# Mutating a minibinder against a Bacillaceae DNA alkylation repair protein

The target is a DNA alkylation repair protein from Bacillaceae.

Target sequence: MNSYIQELVNVYSKHTDVEYAEWSKKYLRNQFEFLGIRSPIRRTLTKQFMKEHGLPTESNRKDIILMLWDLPEREYQKAALDILEKEKKNLCAEDMPWLVNLIVSK

Starting binder sequence: SDQQKLLSTIVDVLKFKFAPNTMNLEELLKNRKKIARKLNELSDRLRDIYRKEKGDLKVKRWARETRIKLQRWFIRFQKKVRRLMEEARAAQ

Backbone model:
């Protein structure tokens, strides 16, 4: 188990709102699953998480982002984007192919 | 550097991947030309990779197929923007 991902899942899972999750799913025509975390709260949780646990290292950045991308709930992909934004200046040429593949993915 | 600019462009495009679902309409309309420019830049780089790759057929195929997927993604993005504009007009 990747402990970085497990900690993020633990933080997010404590702030789920089932009714908001169902409303969000209906609003987006059942295309995605949701935890039900309102955006201002989600951004605050993710910012605090990155402060407490740091950012991925160069060696595990790809794996962490891809694992978040594969989780069912949309909030995890938004977390992956928050992490990528913070790491923008640290990306290297080897990251280009997998980052581009994320654009064209589901 | 040109490489760092391209990586930054990729991250910017990723942020717009979910924009029709999270951005208000005014911000989305303001940014759609920027999105198109960044996608064209990325498509040109993939074309360069395709043209210059001589030894790795997987990379060459990846570059070609990814350019096709980017075009399809952009068409879907434009359809979502159009739908949001129509919904906003109907709500007036």

All structures and binding effects here are predicted from computer-generated interfaces, not measured.

## Leucine 14 to phenylalanine

Mutate leucine 14 to phenylalanine and what you get is a decline in predicted binding. On the binder's first helix, Leu14 nestles against the target's Trp69, Leu102 and Ile103. Phenylalanine also reaches target Leu81 and Leu84, but binder Leu70 loses touch with target Ile103. The rigid ring may gain its contacts at a neighbour's expense. The starting design stays.

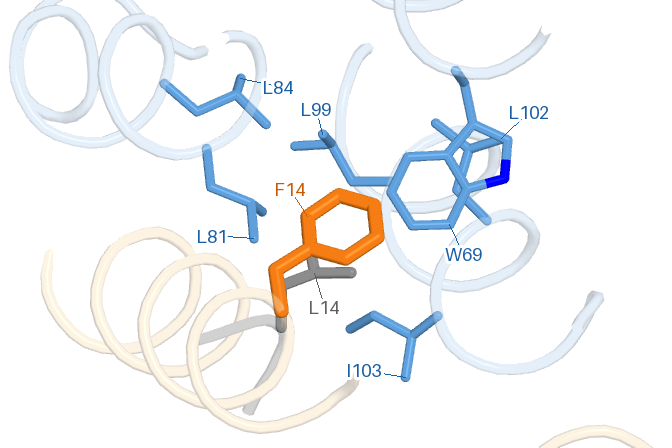
Leucine 14 to phenylalanine, with the old side chain gray, the new one orange, and target residues including Trp69, Leu102 and Ile103 blue. The close-ups each come from a single predicted structure, whose polar contacts are dashed; the discussion ignores those that don't recur across predictions.

## Serine 8 to glutamine, isoleucine 10 to tryptophan, phenylalanine 18 to glutamine

Built from the starting design, this triple mutant is predicted to be a far weaker binder. Originally, Ser8 grazes target Lys88, Ile10 meets target Met96, Leu99 and Val100, and Phe18 lies against target Trp69, Arg74, Gln77 and Leu81. The mutant cannot be placed reliably, so crowding at position 10 and lost aromatic packing at 18 are only possible explanations.

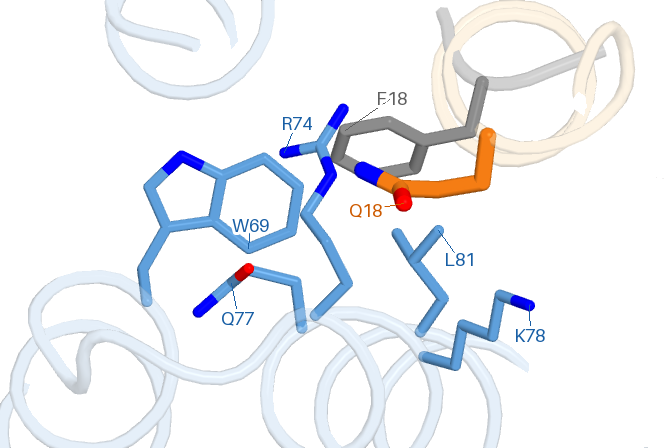
Phenylalanine 18 to glutamine, with target Trp69, Arg74, Gln77 and Leu81.

## Lysine 69 to glutamate

The bottom line on lysine 69 to glutamate is poorer predicted binding. Either side chain on the third helix touches target Val104, but binder Lys17 loses target Trp69 and binder Leu70 loses Val104. The contacts offer no direct reason why reversing this charge hurts.

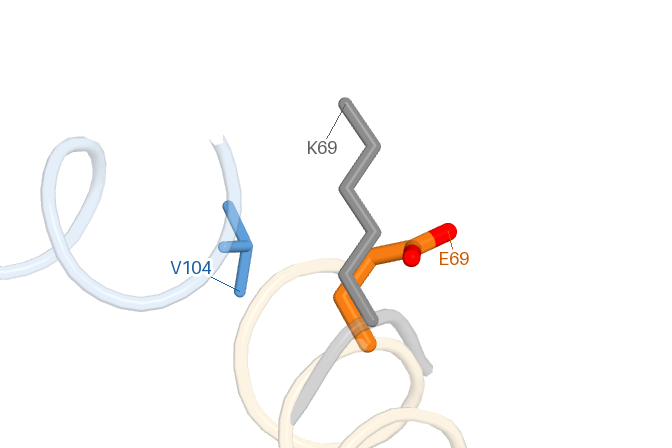
Lysine 69 to glutamate, beside target Val104.

## Asparagine 21 to aspartate

Change asparagine 21 to aspartate and predicted binding improves. At the end of the first helix, Asn21 rests on target Leu28. Aspartate keeps that contact and forms salt bridges with target Arg74 and Lys78, while the backbone of binder Pro20 gains a hydrogen bond to target Tyr27. Adding a negative charge beside two positive ones, with little change in shape, probably explains the gain. This becomes the best design so far.

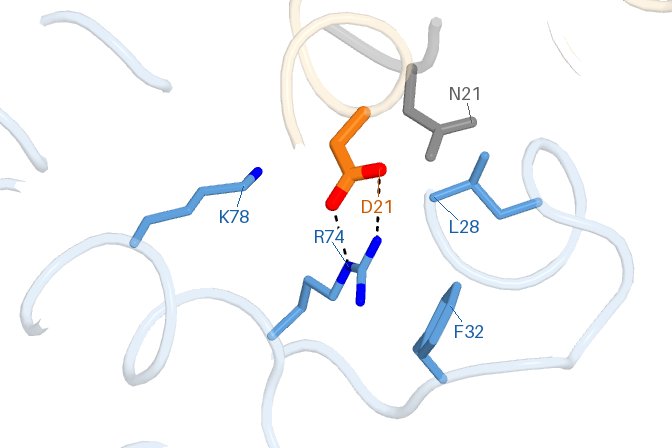
Asparagine 21 to aspartate, with target Leu28, Arg74 and Lys78.

## Isoleucine 10 to glutamate, aspartate 21 to glutamate, arginine 76 to glycine

Made from the best design so far, this mutant is computed to bind far more weakly. No trustworthy pose emerges, so the fate of Asp21's salt bridges is unknown. Glutamate 10 would bring charge to a hydrophobic patch, and although Arg76 only brushes target Val104, glycine could loosen the third helix. None can be blamed alone.

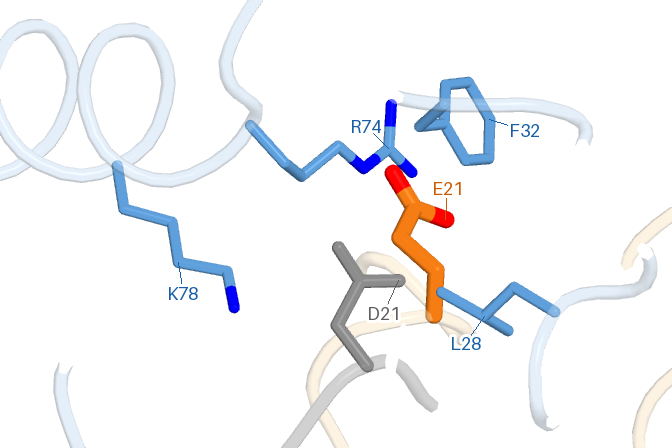
Aspartate 21 to glutamate, overlaid on the earlier design's pose, with target Leu28, Arg74 and Lys78.

## Glutamate 26 to lysine, aspartate 56 to asparagine, tryptophan 62 to phenylalanine

The verdict on these three mutations is essentially unaffected binding in the model. Binder positions 26 and 56 make no lasting target contact before or after. On the third helix, phenylalanine covers target Met96 and Pro97 as Trp62 does, suggesting that a smaller ring suffices. The mutant is not kept.

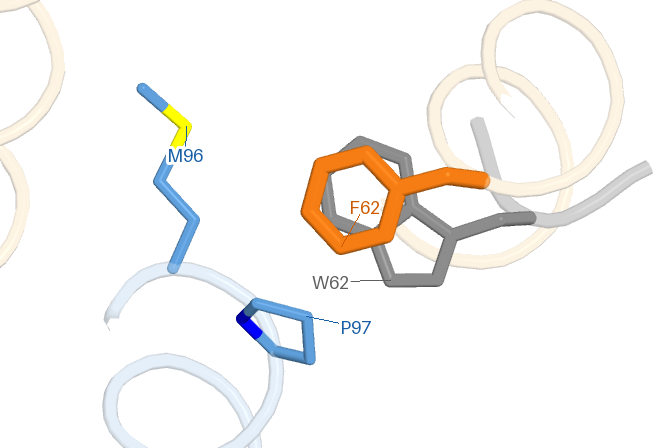
Tryptophan 62 to phenylalanine, with target Met96 and Pro97.

## Glutamine 3 to serine, isoleucine 10 to methionine, leucine 14 to methionine

Introduce these first-helix mutations and you get no real shift in predicted binding. Both methionines keep the old contacts, with Met10 adding target Ile103 and Met14 adding target Leu84 and Leu99. Serine gives up Gln3's contact with target Ala93. Flexible hydrophobic side chains seem tolerated, but the wider packing brings no net gain, and the mutant is set aside.

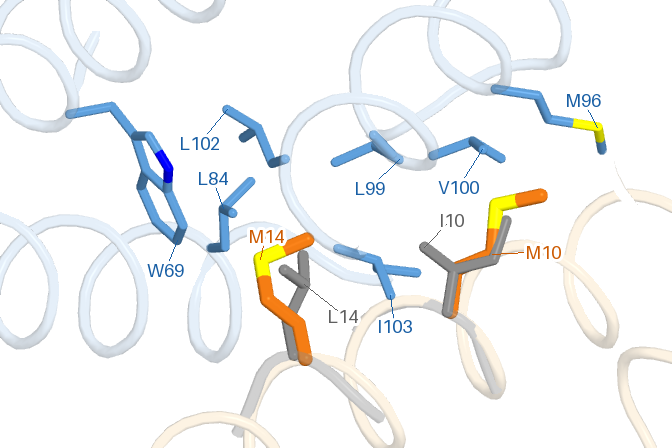
Leucine 14 to methionine and isoleucine 10 to methionine, with target Leu84, Leu99 and Ile103.

## Glutamine 3 to lysine, lysine 17 to isoleucine, phenylalanine 18 to aspartate

Derived from the best design so far, this mutant is expected to be much the weaker binder. Lys17 donates hydrogen bonds to the target backbone at Ile103, Ser105 and Lys106, which an isoleucine side chain cannot do. Asp18 forms salt bridges with target Arg74 and Lys78 but sheds most of the ring's packing. Position 3 moves from target Ala93 to Met96. The new charge pairs apparently cannot repay the losses.

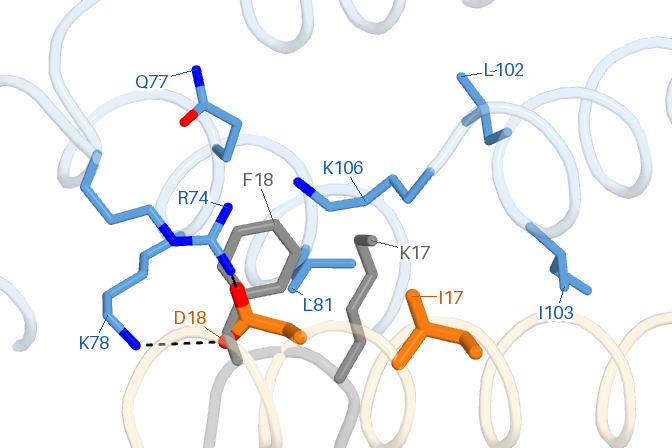
Phenylalanine 18 to aspartate and lysine 17 to isoleucine, with target Arg74, Lys78, Ile103 and Lys106.

## Aspartate 2 to asparagine

For aspartate 2 to asparagine, the upshot is poorer predicted binding. Neither residue holds a steady target contact. Far away, binder Pro20 loses its hydrogen bond to target Tyr27 and binder Asp21 leaves target Leu28, but the contacts do not explain how the mutation would cause this.

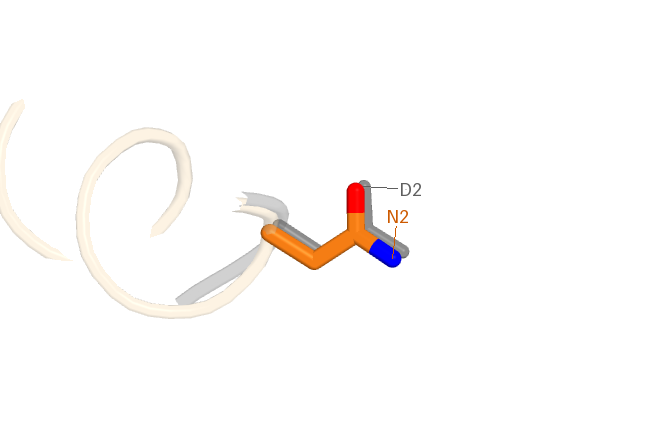
Aspartate 2 to asparagine, with no target residue near enough to draw.

## Leucine 7 to tyrosine, lysine 15 to arginine, arginine 83 to asparagine

Make these three mutations and modelled binding declines. Tyr7 gains hydrogen bonds to the target backbone at Cys92 and Ala93 but gives up leucine's contact with target Met96. Arg15 turns a glancing contact with target Glu85 into a salt bridge, while position 83 lets go of target Arg29. Lost packing may outweigh the new polar bonds, which must compete with water.

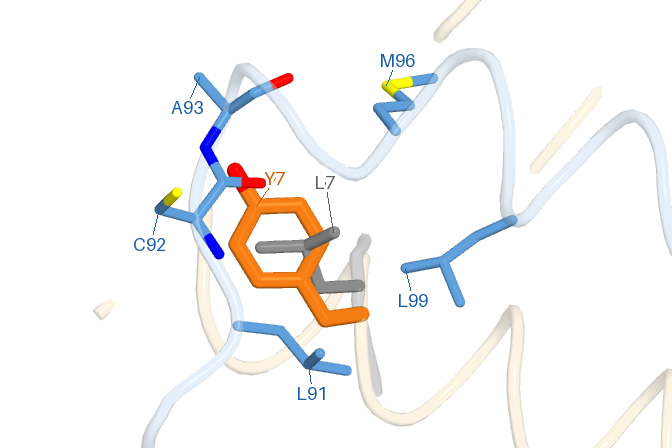
Leucine 7 to tyrosine, with target Leu91, Cys92, Ala93 and Met96.

## Asparagine 31 to tyrosine, tryptophan 62 to phenylalanine, phenylalanine 77 to histidine

Built on the best design so far, this mutant is the stronger predicted binder. Positions 31 and 77 have no stable target contact in either form, and position 62 still meets target Met96 and Pro97. Binder Lys15 now leans on target Glu85, and binder Lys17 gains a hydrogen bond to the backbone of target Leu102. Phe62 also appears in an earlier neutral mutant, so the cause is unclear and may be indirect. All three mutations are carried forward.

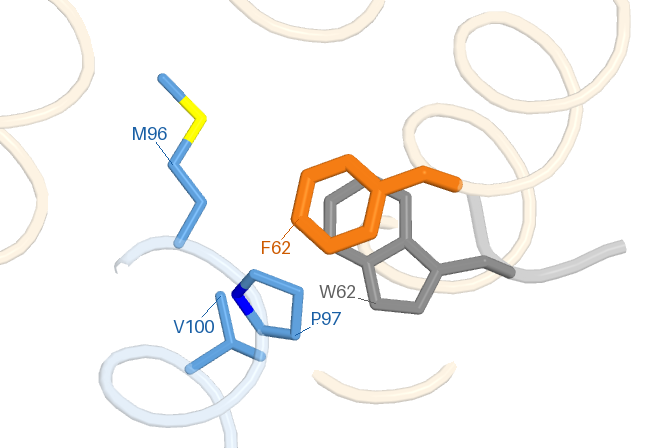
Tryptophan 62 to phenylalanine, with target Met96, Pro97 and Val100.

## Leucine 7 to alanine, lysine 17 to arginine, arginine 76 to lysine

The bottom line on this trio is far poorer predicted binding. Shrinking Leu7 removes its contact with target Cys92, and nearby binder Gln4 and Ser8 lose hydrogen bonds. Arg17 still bonds to the target backbone but brings its positive charge close to target Arg74. Position 76 loses only a faint touch on target Val104. Thinner packing and charge repulsion are both plausible causes.

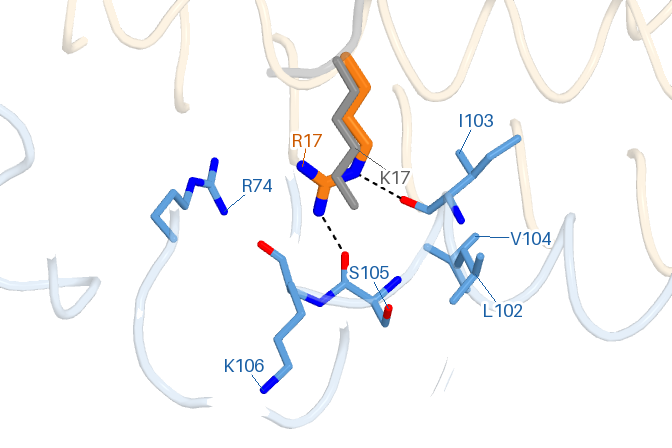
Lysine 17 to arginine, with target Arg74, Ile103, Ser105 and Lys106.

## Threonine 22 to aspartate, arginine 76 to lysine, valine 81 to isoleucine

Introduce this set and what you get is an improvement in computed binding. In the loop after the first helix, Thr22 only skims target Ser39 and Lys78, whereas aspartate, a good acceptor, hydrogen-bonds to Ser39. Binder Lys76 and Ile81 make no persistent target contact. The new bond is a plausible contributor, though no mutant isolates it. All three mutations join the best design so far.

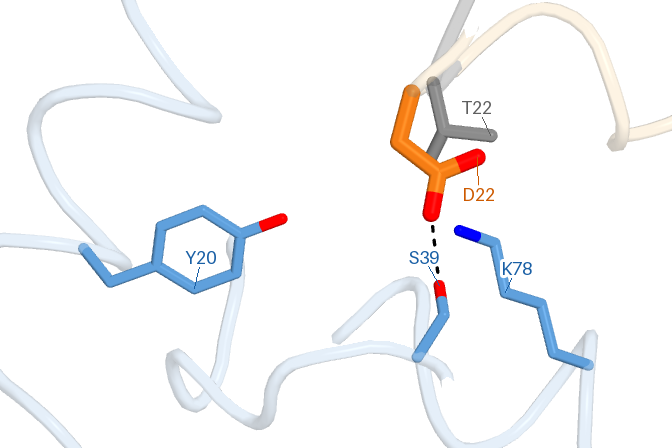
Threonine 22 to aspartate, with target Tyr20, Ser39 and Lys78.

## Leucine 6 to lysine, valine 11 to tryptophan, leucine 84 to lysine

Made from that updated design, this mutant is predicted to be the weaker binder. Trp11 keeps valine's contacts with target Glu85 and Lys88 and adds target Leu81 and Leu84. However, Lys6 puts a charged residue against target Met96, and the binder's own position 84 loses its hold on target Tyr27. Replacing the leucines may cost more than the large ring returns.

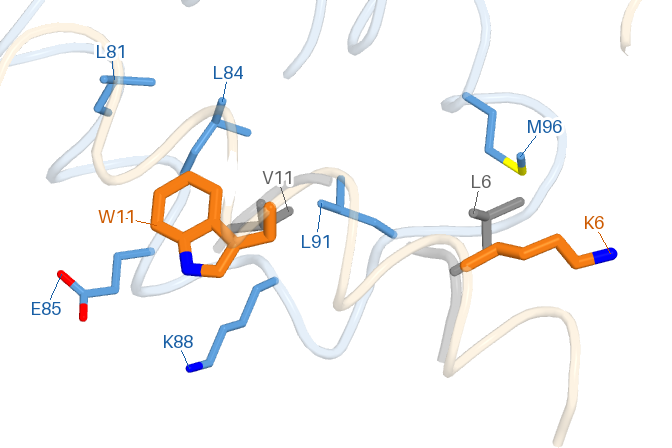
Valine 11 to tryptophan and leucine 6 to lysine, with target Leu81, Glu85, Lys88 and Met96.

## Isoleucine 10 to phenylalanine, methionine 23 to alanine, phenylalanine 62 to tryptophan

The net result of these mutations is about the same predicted binding. Phe10 extends isoleucine's reach to target Val100 and Ile103, Trp62 keeps target Met96 but not Pro97, and loop position 23 still just grazes target Tyr27. Binder Asp21 loses its salt bridge with target Arg74, so gains and losses may cancel. The mutant is not adopted.

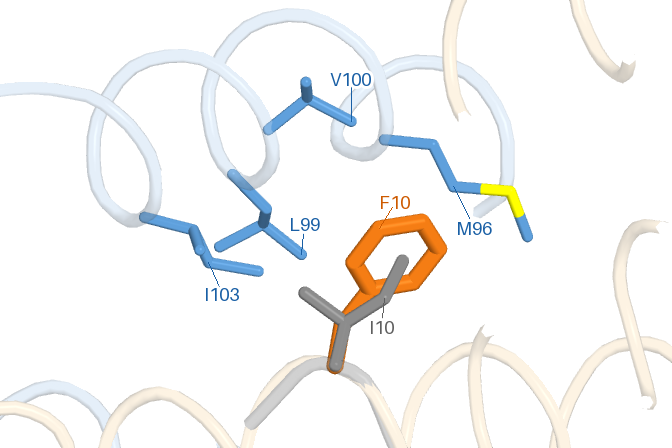
Isoleucine 10 to phenylalanine, with target Met96, Leu99, Val100 and Ile103.

## Glutamate 87 to aspartate

Change glutamate 87 to aspartate and you see no appreciable shift in modelled binding. Either acid forms a salt bridge from the third helix to target Arg29, suggesting that length matters little here. Glu87 stays.

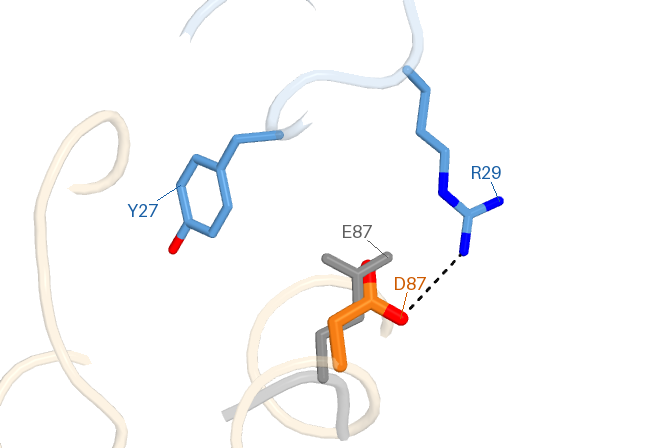
Glutamate 87 to aspartate, with target Tyr27 and Arg29.

## Phenylalanine 18 to aspartate, arginine 83 to glutamate, leucine 84 to glutamate

Built from the best design so far, this mutant is predicted to bind far more weakly. Asp18 trades broad aromatic packing for a salt bridge with target Arg74. Glu83 removes a like charge beside target Arg29 yet fails to pair with it. Target Tyr27 loses both its backbone hydrogen bond from binder Arg83 and its packing with binder Leu84. Complementary charge seems a poor substitute for close fit.

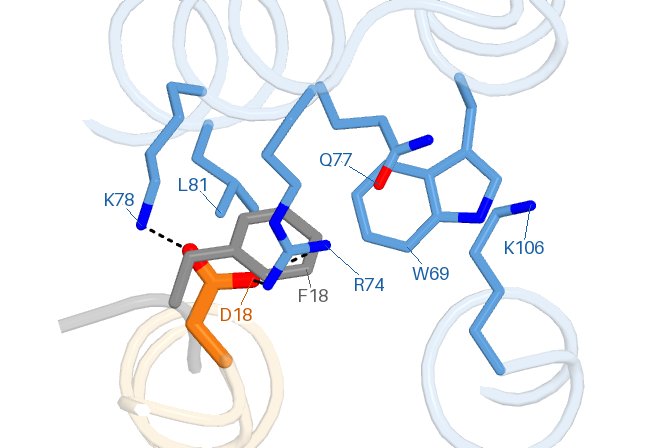
Phenylalanine 18 to aspartate, with target Trp69, Arg74, Lys78 and Leu81.

## The final design and what this target wants

The best design overall is predicted to bind far better than the start, with a confidently modelled interface. It carries asparagine 21 to aspartate, threonine 22 to aspartate, asparagine 31 to tyrosine, tryptophan 62 to phenylalanine, arginine 76 to lysine, phenylalanine 77 to histidine and valine 81 to isoleucine.

Final sequence: SDQQKLLSTIVDVLKFKFAPDDMNLEELLKYRKKIARKLNELSDRLRDIYRKEKGDLKVKRFARETRIKLQRWFIKHQKKIRRLMEEARAAQ

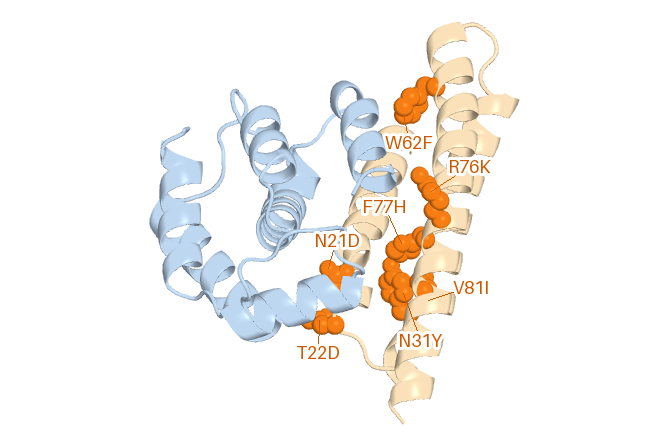
The final complex, with the target pale blue, the binder pale orange and side chains that differ from the start as orange spheres.

The predictions favor a hydrophobic face on the binder's first helix, with Leu6, Leu7, Ile10 and Leu14 covering the target from Leu91 to Ile103. They also favor lysine at 17, bonding to the target backbone, and an aromatic ring at 18, against target Trp69 and its neighbours. Every mutant lacking Phe18 fares far worse, though each carries other mutations.

The best-isolated predicted gain is aspartate at 21, facing target Arg74 and Lys78, and another aspartate at 22 may help through target Ser39. On the third helix, the favored design has a ring at 62 against target Met96, Arg83 and Leu84 against target Tyr27, and an acid at 87 near target Arg29.

The predictions argue against phenylalanine at 14, glutamate at 69 and asparagine at 2. Combined mutants also caution against shrinking Leu7, replacing Lys17 or exchanging hydrophobic contacts for charged ones. Overall, they favor a new salt bridge where it leaves the surrounding packing in place.